Antibody substitutions against a schistosome dynein light chain

The target is a dynein light chain from Schistosomatidae.

Target sequence: MANGMAIDKSRAVIDKSDMLPEMEDDAVYVAANAMEKHNIDMHIASYIKHEFDRKYKPTWNCIVGKNFGSFIHHDRGGFVSFRLNGLNVLLFKLG

Starting antibody Fv, with its heavy and light chains each numbered sequentially: VH: QVQLVQSGGEVKKPGASVKVSCKASGYTFTGHLMSWVRQAPGQGLEWMGWILRRTGKTNYEQKFQGRVTMTTDTSTGTAYMELRSLTSDDTAVYYCARRRYSDTSSSGYKIKEVWGQGTTVTVSS VL: DIQLTQSPDSLAVSLGERATINCKSSQSLLDSVSGLNYLAWYQQKPGQPPKLLIYWASNRASGVPDRFSGSGSGTDFTLTISSLQAEDVAVYYCQQRFSYTYTFGGGTKVDIK

Predicted complex (target, then binder):
Amino acid sequence: MANGMAIDKSRAVIDKSDMLPEMEDDAVYVAANAMEKHNIDMHIASYIKHEFDRKYKPTWNCIVGKNFGSFIHHDRGGFVSFRLNGLNVLLFKLG
Amino acid sequence: QVQLVQSGGEVKKPGASVKVSCKASGYTFTGHLMSWVRQAPGQGLEWMGWILRRTGKTNYEQKFQGRVTMTTDTSTGTAYMELRSLTSDDTAVYYCARRRYSDTSSSGYKIKEVWGQGTTVTVSS
Amino acid sequence: DIQLTQSPDSLAVSLGERATINCKSSQSLLDSVSGLNYLAWYQQKPGQPPKLLIYWASNRASGVPDRFSGSGSGTDFTLTISSLQAEDVAVYYCQQRFSYTYTFGGGTKVDIK
Repeated sequence: MANGMAIDKSRAVIDKSDMLPEMEDDAVYVAANAMEKHNIDMHIASYIKHEFDRKYKPTWNCIVGKNFGSFIHHDRGGFVSFRLNGLNVLLFKLG
Repeated sequence: QVQLVQSGGEVKKPGASVKVSCKASGYTFTGHLMSWVRQAPGQGLEWMGWILRRTGKTNYEQKFQGRVTMTTDTSTGTAYMELRSLTSDDTAVYYCARRRYSDTSSSGYKIKEVWGQGTTVTVSS
Repeated sequence: DIQLTQSPDSLAVSLGERATINCKSSQSLLDSVSGLNYLAWYQQKPGQPPKLLIYWASNRASGVPDRFSGSGSGTDFTLTISSLQAEDVAVYYCQQRFSYTYTFGGGTKVDIK
């Protein structure tokens, strides 16, 4: 794709976040890209986690699914939970 | 190449409202953080607020809280900033700006930032 | 709110000489999660919108000449123009993006001496 054929797919809903606004926006952007490239939840999660490790300090963890509970420990400022394209995304930094 | 094209300049009376548009040229506008910044004649840059396109989340500088509304139209890729209850102190050039984050890592992470050309709003009796 | 204080308000520098602009933040801009300082530098020439020069305190934006460099961490930041060119005459602003309000410094006007 040369230029700008991307169509704004959908609006994300942030359920909980302690990220800075730019990082939060990047998380949603990366997730949207992951979902365009992959349709298996684990591959989506892997893409998001590796992009965040590459862009920021490791180590990031990501869970993607339609329905799951979670209770996790995370570094301060390193947590976002949101819904996008019918999937729940949990992205957090620990360690 | 991406450009942000803003609506034309406007002359307004005190008490009126203005709505400035900002549209990406050459792309469908995507969900990146959009900032609105103004500059009064001979003055520095003043951040007004931002909108997160994909979430619709906004945050406004305190002095504009209650007078400003920032929105996006996802179908056209256009962002809007509306400022109400104008006074002569609102005379300024109004800019939109956005950052684009690269997913290429060949020489490290790069940020690209695009600014609109500016919209002059003059508030006079 | 995070306040940014730039110094000096203006400076005049001979062609080819070094220009140094300082920006001090009322609180640290270092994010421990990312390891990044959320401080940017902008150049604005008369009649033009601002142009991003430096992001994350020290990273040059695309297309910015090597003579521009940013340094510092925490609360104290510096923009350096190693060899001033005629086209560098402009006003320079720092901006923080650490908090939910993205404030600018007051600006530093750079002129040829």

All structures and effects on binding described here are computed estimates that no experiment has tested.

What happens with tyrosine in place of light Asp31, which rests against target Leu20?

Prediction: The substitution is advantageous, and this variant becomes the reference, the design on which further changes are built and judged. The tyrosine keeps the contact with target Leu20, reaches Met23 and Gly77, and hydrogen bonds to the backbones of Leu20 and Gly77. Heavy His32 also gains a hydrogen bond to target Asp26. A ring tipped with a hydroxyl probably suits this mix of nonpolar side chains and exposed backbone better than a short acid.

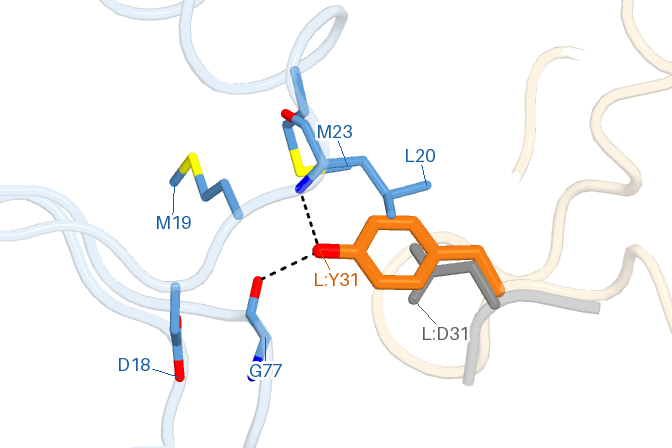
Tyrosine (orange) in place of light Asp31 (gray), with target Leu20, Met23 and Gly77 (blue). Only one of the repeated predictions is pictured each time, with dashes for its possible hydrogen bonds; the text follows the consensus of the predictions, so the two can differ.

What about lysine in place of heavy Ser107, proline in place of light Val33 and glutamine in place of light Phe98? The serine has no lasting contact, and the phenylalanine grazes target Leu20. The valine nestles against target Met23, Trp60, Gly77 and Gly78, with a backbone hydrogen bond to Lys93.

Prediction: The variant comes out far behind. The antibody shifts, leaving the proline against target His50, the glutamine just reaching target Lys37 and the lysine free. Heavy His32 and light Tyr38 lose contacts. Proline may distort its loop, though its effect is not isolated.

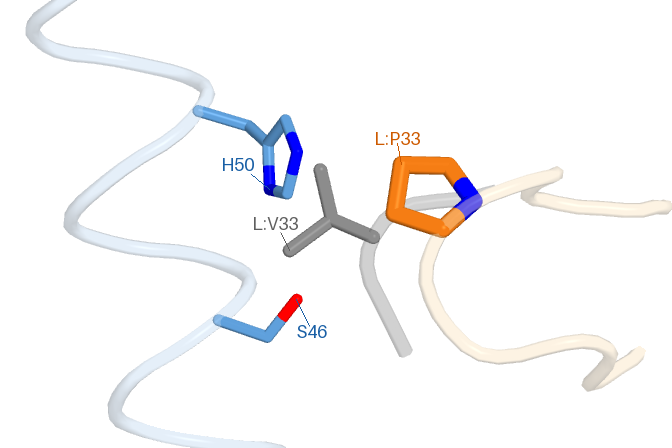
Proline in place of light Val33, with the reference superposed, near target Ser46 and His50.

How does aspartate in place of that same light Val33 fare, together with tyrosine in place of heavy Arg54? The arginine forms a salt bridge with target Asp8, hydrogen bonds to Ser10, pairs backbones with Ala12 and leans on Val28.

Prediction: The pair is severely damaging, and the antibody cannot be placed reliably on the target. There are no new contacts to interpret, but a charge in the valine's largely nonpolar niche is a plausible cost.

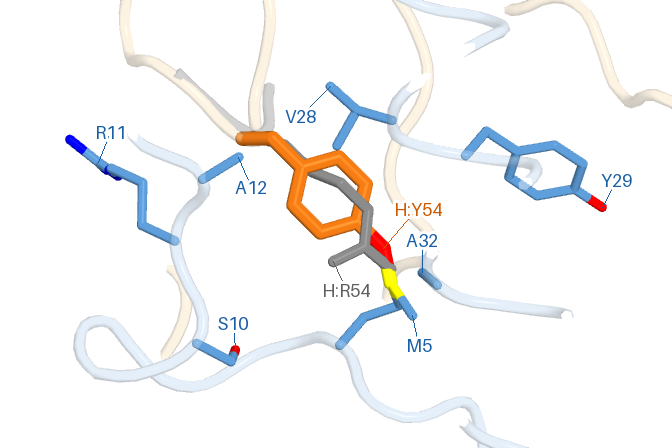
Tyrosine in place of heavy Arg54, with target Ser10, Ala12 and Val28.

What follows from lysine in place of heavy Tyr27, which touches target Met1, and glutamine in place of heavy Arg53, which pairs with target Asp8?

Prediction: The changes are tolerated, and the reference stands. Neither new residue holds a contact, suggesting that these interactions near the target's amino terminus contribute little.

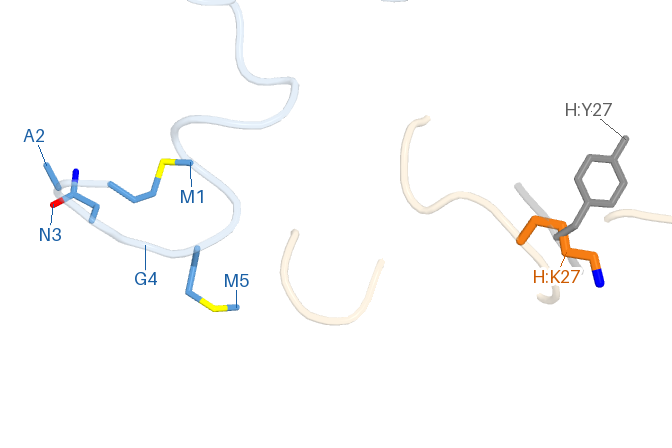
Lysine in place of heavy Tyr27, with target Met1 through Met5.

Heavy Phe29 only brushes target Asp8, as light Tyr102 does target Glu22. What if arginine takes the place of the phenylalanine and isoleucine that of the tyrosine?

Prediction: The variant is inferior by the score. The arginine meets target Met5 and the isoleucine finds no partner, while heavy His32 and Leu33 lose their hydrogen bonds to target Asp26 and Asp25. Loosening the hold on that acidic helix may be the cause.

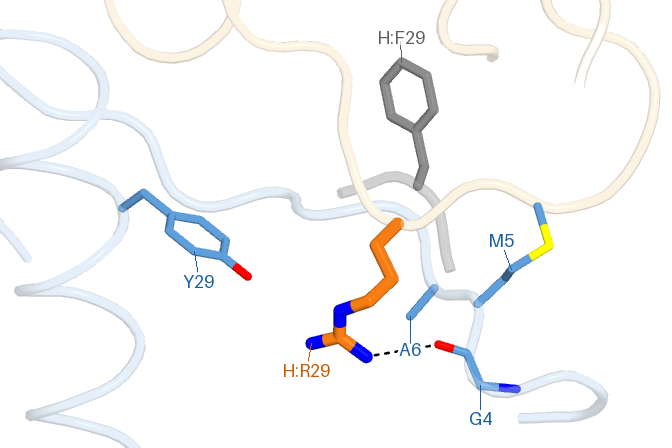
Arginine in place of heavy Phe29, with target Met5, Ala6 and Tyr29.

What does histidine do in place of heavy Ser105, which skims target Glu51 and Arg54?

Prediction: It comes out level and is not kept. The histidine makes no persistent contact, and a new backbone hydrogen bond from heavy Thr104 to target Arg54 brings no evident benefit.

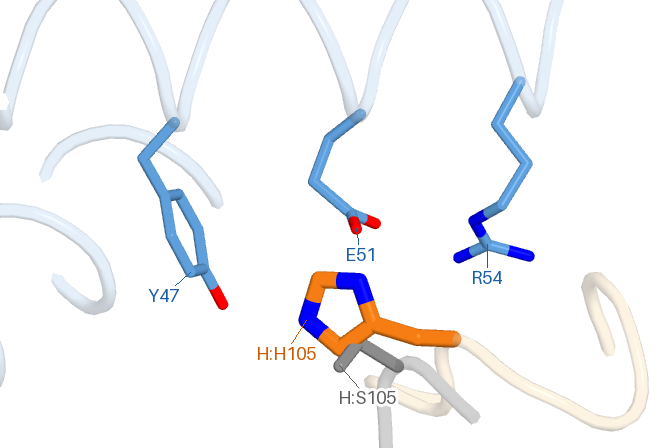
Histidine in place of heavy Ser105, with target Tyr47, Glu51 and Arg54.

What should we expect from arginine in place of heavy Thr28, with valine in place of both heavy Tyr109 and light Ser34? The threonine grazes target Ala6, while the tyrosine and serine lie against target Lys55 and Tyr56, respectively.

Prediction: The set is tolerated without displacing the reference. The arginine scarcely reaches target Met5, and heavy Val109 retains target Lys55. Light Val34 adds target Met23, but light Val33 gives up target Met23, Trp60 and Gly78 while settling against Lys93. Contact seems to be redistributed with no net gain.

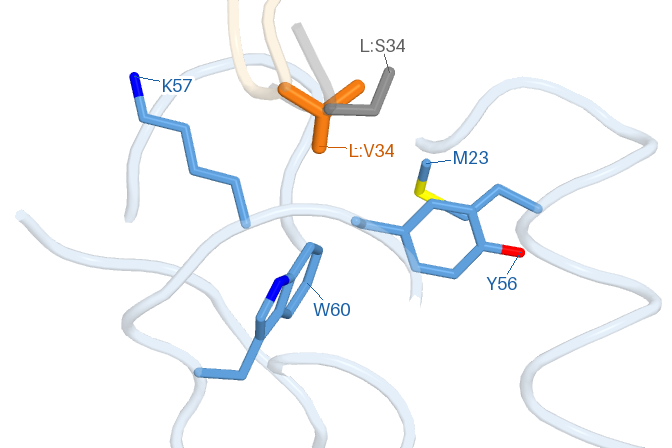
Valine in place of light Ser34, with target Met23, Tyr56 and Trp60.

And phenylalanine in place of heavy Tyr109, beside target Lys55, together with glycine in place of light Ser99, which has no stable contact?

Prediction: This variant comes out ahead and becomes the reference. The phenylalanine still meets target Lys55, and the glycine lightly touches target Pro21. Light Phe98 now rests on target Leu20, although light Tyr100 loses its hydrogen bond to the backbone of target Met19. Glycine may let its loop settle differently, but neither substitution can be credited alone.

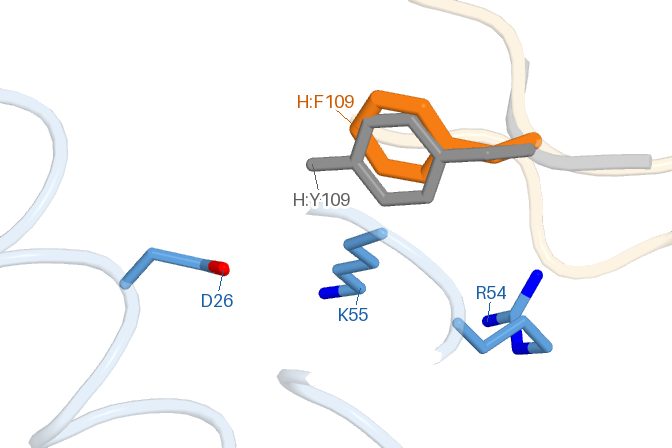
Phenylalanine in place of heavy Tyr109, with target Asp26, Arg54 and Lys55.

What comes of valine in place of light Gly35, at the edge of target Lys57, and tyrosine in place of light Arg97, which forms a salt bridge with target Glu22?

Prediction: The combination is damaging. Both new side chains lie against those same partners, but the salt bridge is gone, and target Tyr56 trades light Trp56 for heavy Phe109. A neutral ring is probably a poor substitute for a positive charge beside glutamate.

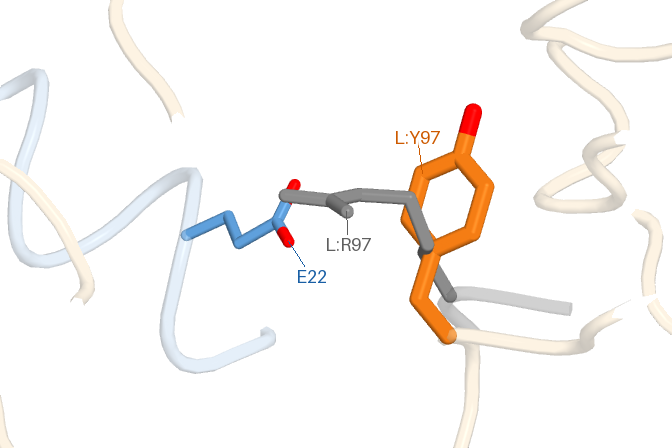
Tyrosine in place of light Arg97, with target Glu22.

How about valine in place of heavy Tyr101, which sits against target Asp26?

Prediction: The variant falls behind. Valine touches target Asp26 and Lys55, yet light Trp56 again parts from target Tyr56. The larger tyrosine may help support the surrounding interface.

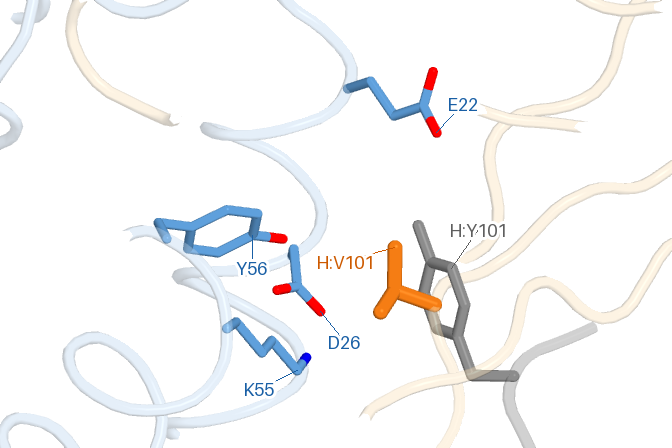
Valine in place of heavy Tyr101, with target Asp26, Lys55 and Tyr56.

Heavy Leu52 presses on target Asp25, and light Gly99 brushes target Pro21. What happens with serine in place of each?

Prediction: The result is about even, so the reference stays. Heavy Ser52 hydrogen bonds to target Asp25, heavy Leu33 closes onto target Pro21 and Asp25, and light Ser99 remains marginal. A better polar match could be offset by losing the glycine, though the contacts do not establish this.

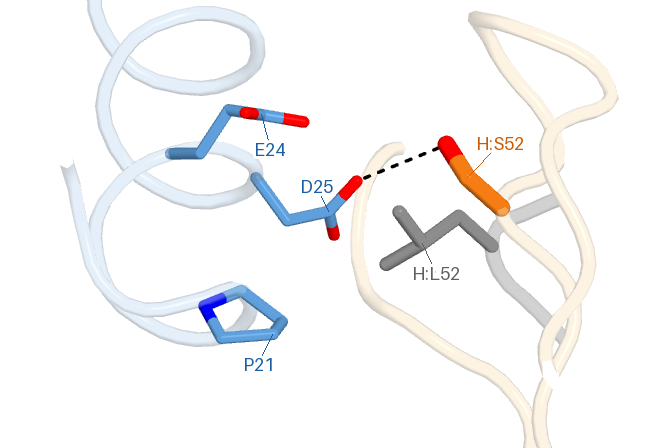
Serine in place of heavy Leu52, with target Pro21, Glu24 and Asp25.

What of tryptophan in place of heavy Arg54, which now only leans on target Val28, and tyrosine in place of light Ser32, which skims target Arg76?

Prediction: The pair is tolerated but not adopted. Tryptophan spreads over target Ser10, Asp25, Val28, Tyr29 and Ala32, with backbone hydrogen bonds involving Ala12 and Asp25, while the tyrosine grazes target Lys57. Elsewhere some contacts form, but heavy Thr55 leaves target Ala12 and light Val33 leaves target Met23. A broader footprint need not improve predicted binding.

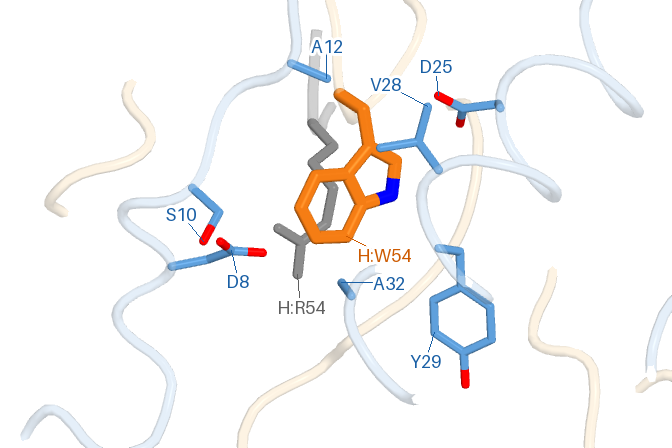
Tryptophan in place of heavy Arg54, with target Ser10, Asp25, Val28 and Tyr29.

What if tyrosine returns in place of heavy Phe109, against target Lys55, with histidine in place of light Tyr38, against target Leu20?

Prediction: The variant is equivalent by the score, and the reference holds. Both contacts survive and the tyrosine adds target Arg54, while light Val33 and Tyr100 lose target Met23 and Pro21, respectively. These changes may roughly cancel.

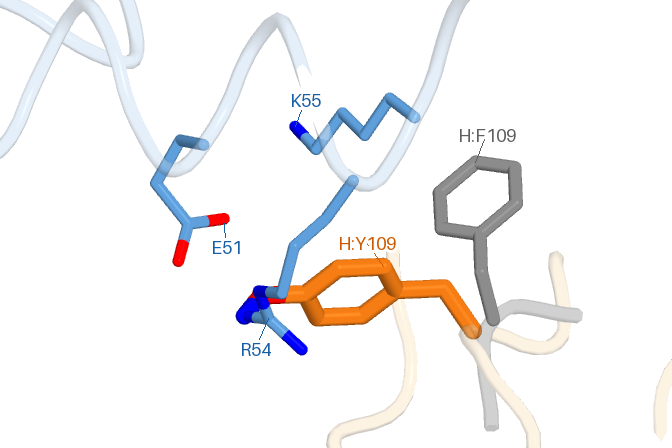
Tyrosine in place of heavy Phe109, with target Glu51, Arg54 and Lys55.

How does serine in place of heavy Leu52, against target Asp25, fare alongside aspartate in place of heavy Phe29, which now has no regular contact?

Prediction: This variant is superior by the score and becomes the reference. Serine again hydrogen bonds to target Asp25, and heavy Leu33 again gains target Pro21 and Asp25. A hydroxyl plausibly suits that acid better than leucine does. Still, the earlier pairing came out even, so heavy Asp29 may contribute despite lacking a target partner.

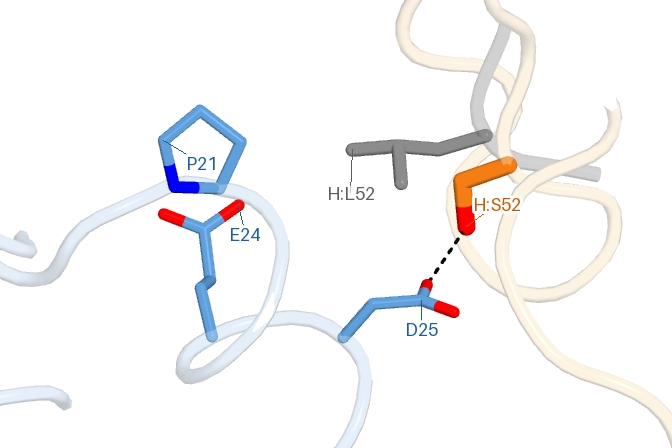
Serine in place of heavy Leu52, beside target Pro21, Glu24 and Asp25.

What results from threonine in place of light Ser34, tryptophan in place of light Tyr38 and glycine in place of light Tyr102? The first touches target Tyr56, the second target Leu20, and the third only skirts target Pro21 and Glu22.

Prediction: The set is advantageous and is kept. Threonine spans target Met23 and Tyr56, tryptophan covers target Leu20, Glu22, Met23 and Tyr56, and glycine has no lasting contact. Light Tyr100 regains its bond to target Met19 and meets Leu20, heavy Leu33 reaches target Glu22, and light Val33 releases target Met23. The larger ring probably fills this mostly nonpolar patch, perhaps with room made by glycine, but the individual shares are unknown.

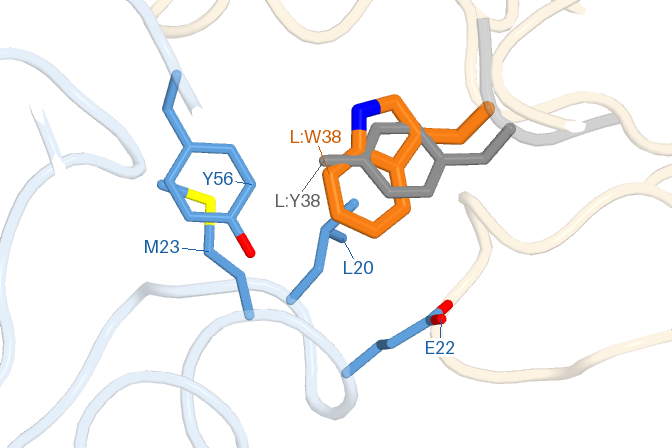
Tryptophan in place of light Tyr38, with target Leu20, Glu22, Met23 and Tyr56.

This last variant is the best overall, far ahead of the start in the prediction and with a confidently modeled interface. It carries heavy Asp29, Ser52 and Phe109, and light Tyr31, Thr34, Trp38, Gly99 and Gly102.

Final sequence: VH: QVQLVQSGGEVKKPGASVKVSCKASGYTDTGHLMSWVRQAPGQGLEWMGWISRRTGKTNYEQKFQGRVTMTTDTSTGTAYMELRSLTSDDTAVYYCARRRYSDTSSSGFKIKEVWGQGTTVTVSS VL: DIQLTQSPDSLAVSLGERATINCKSSQSLLYSVTGLNWLAWYQQKPGQPPKLLIYWASNRASGVPDRFSGSGSGTDFTLTISSLQAEDVAVYYCQQRFGYTGTFGGGTKVDIK

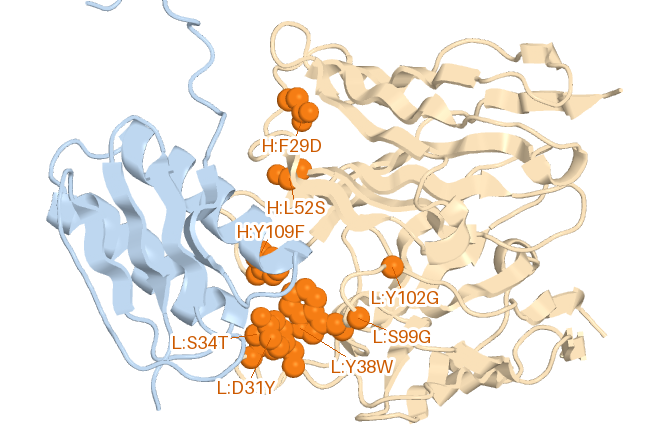
The final complex, with the target pale blue, the antibody pale orange and the changed side chains as orange spheres.

What, then, does this target want? Around target Leu20, Pro21, Met23 and Tyr56, the predictions favor aromatic residues at light 31, 38, 56, 98 and 100 and heavy 50, with compact side chains at light 33 and 34. Tyrosine at light 31 and 100 also supplies hydrogen bonds to the target's backbone.

Along the acidic helix they favor positive and polar partners: light Arg97 and heavy Arg99 for target Glu22, heavy Lys57 for target Glu24, heavy Ser52 and the heavy Leu33 backbone for target Asp25, and heavy His32 for target Asp26. Heavy 27, 53, 105 and 109 appear more permissive.

The predictions disfavor shrinking heavy Tyr101 to valine. Less certainly, because other substitutions came with them, they argue against proline or aspartate at light 33, arginine at heavy 29 and removing the charge at light 97.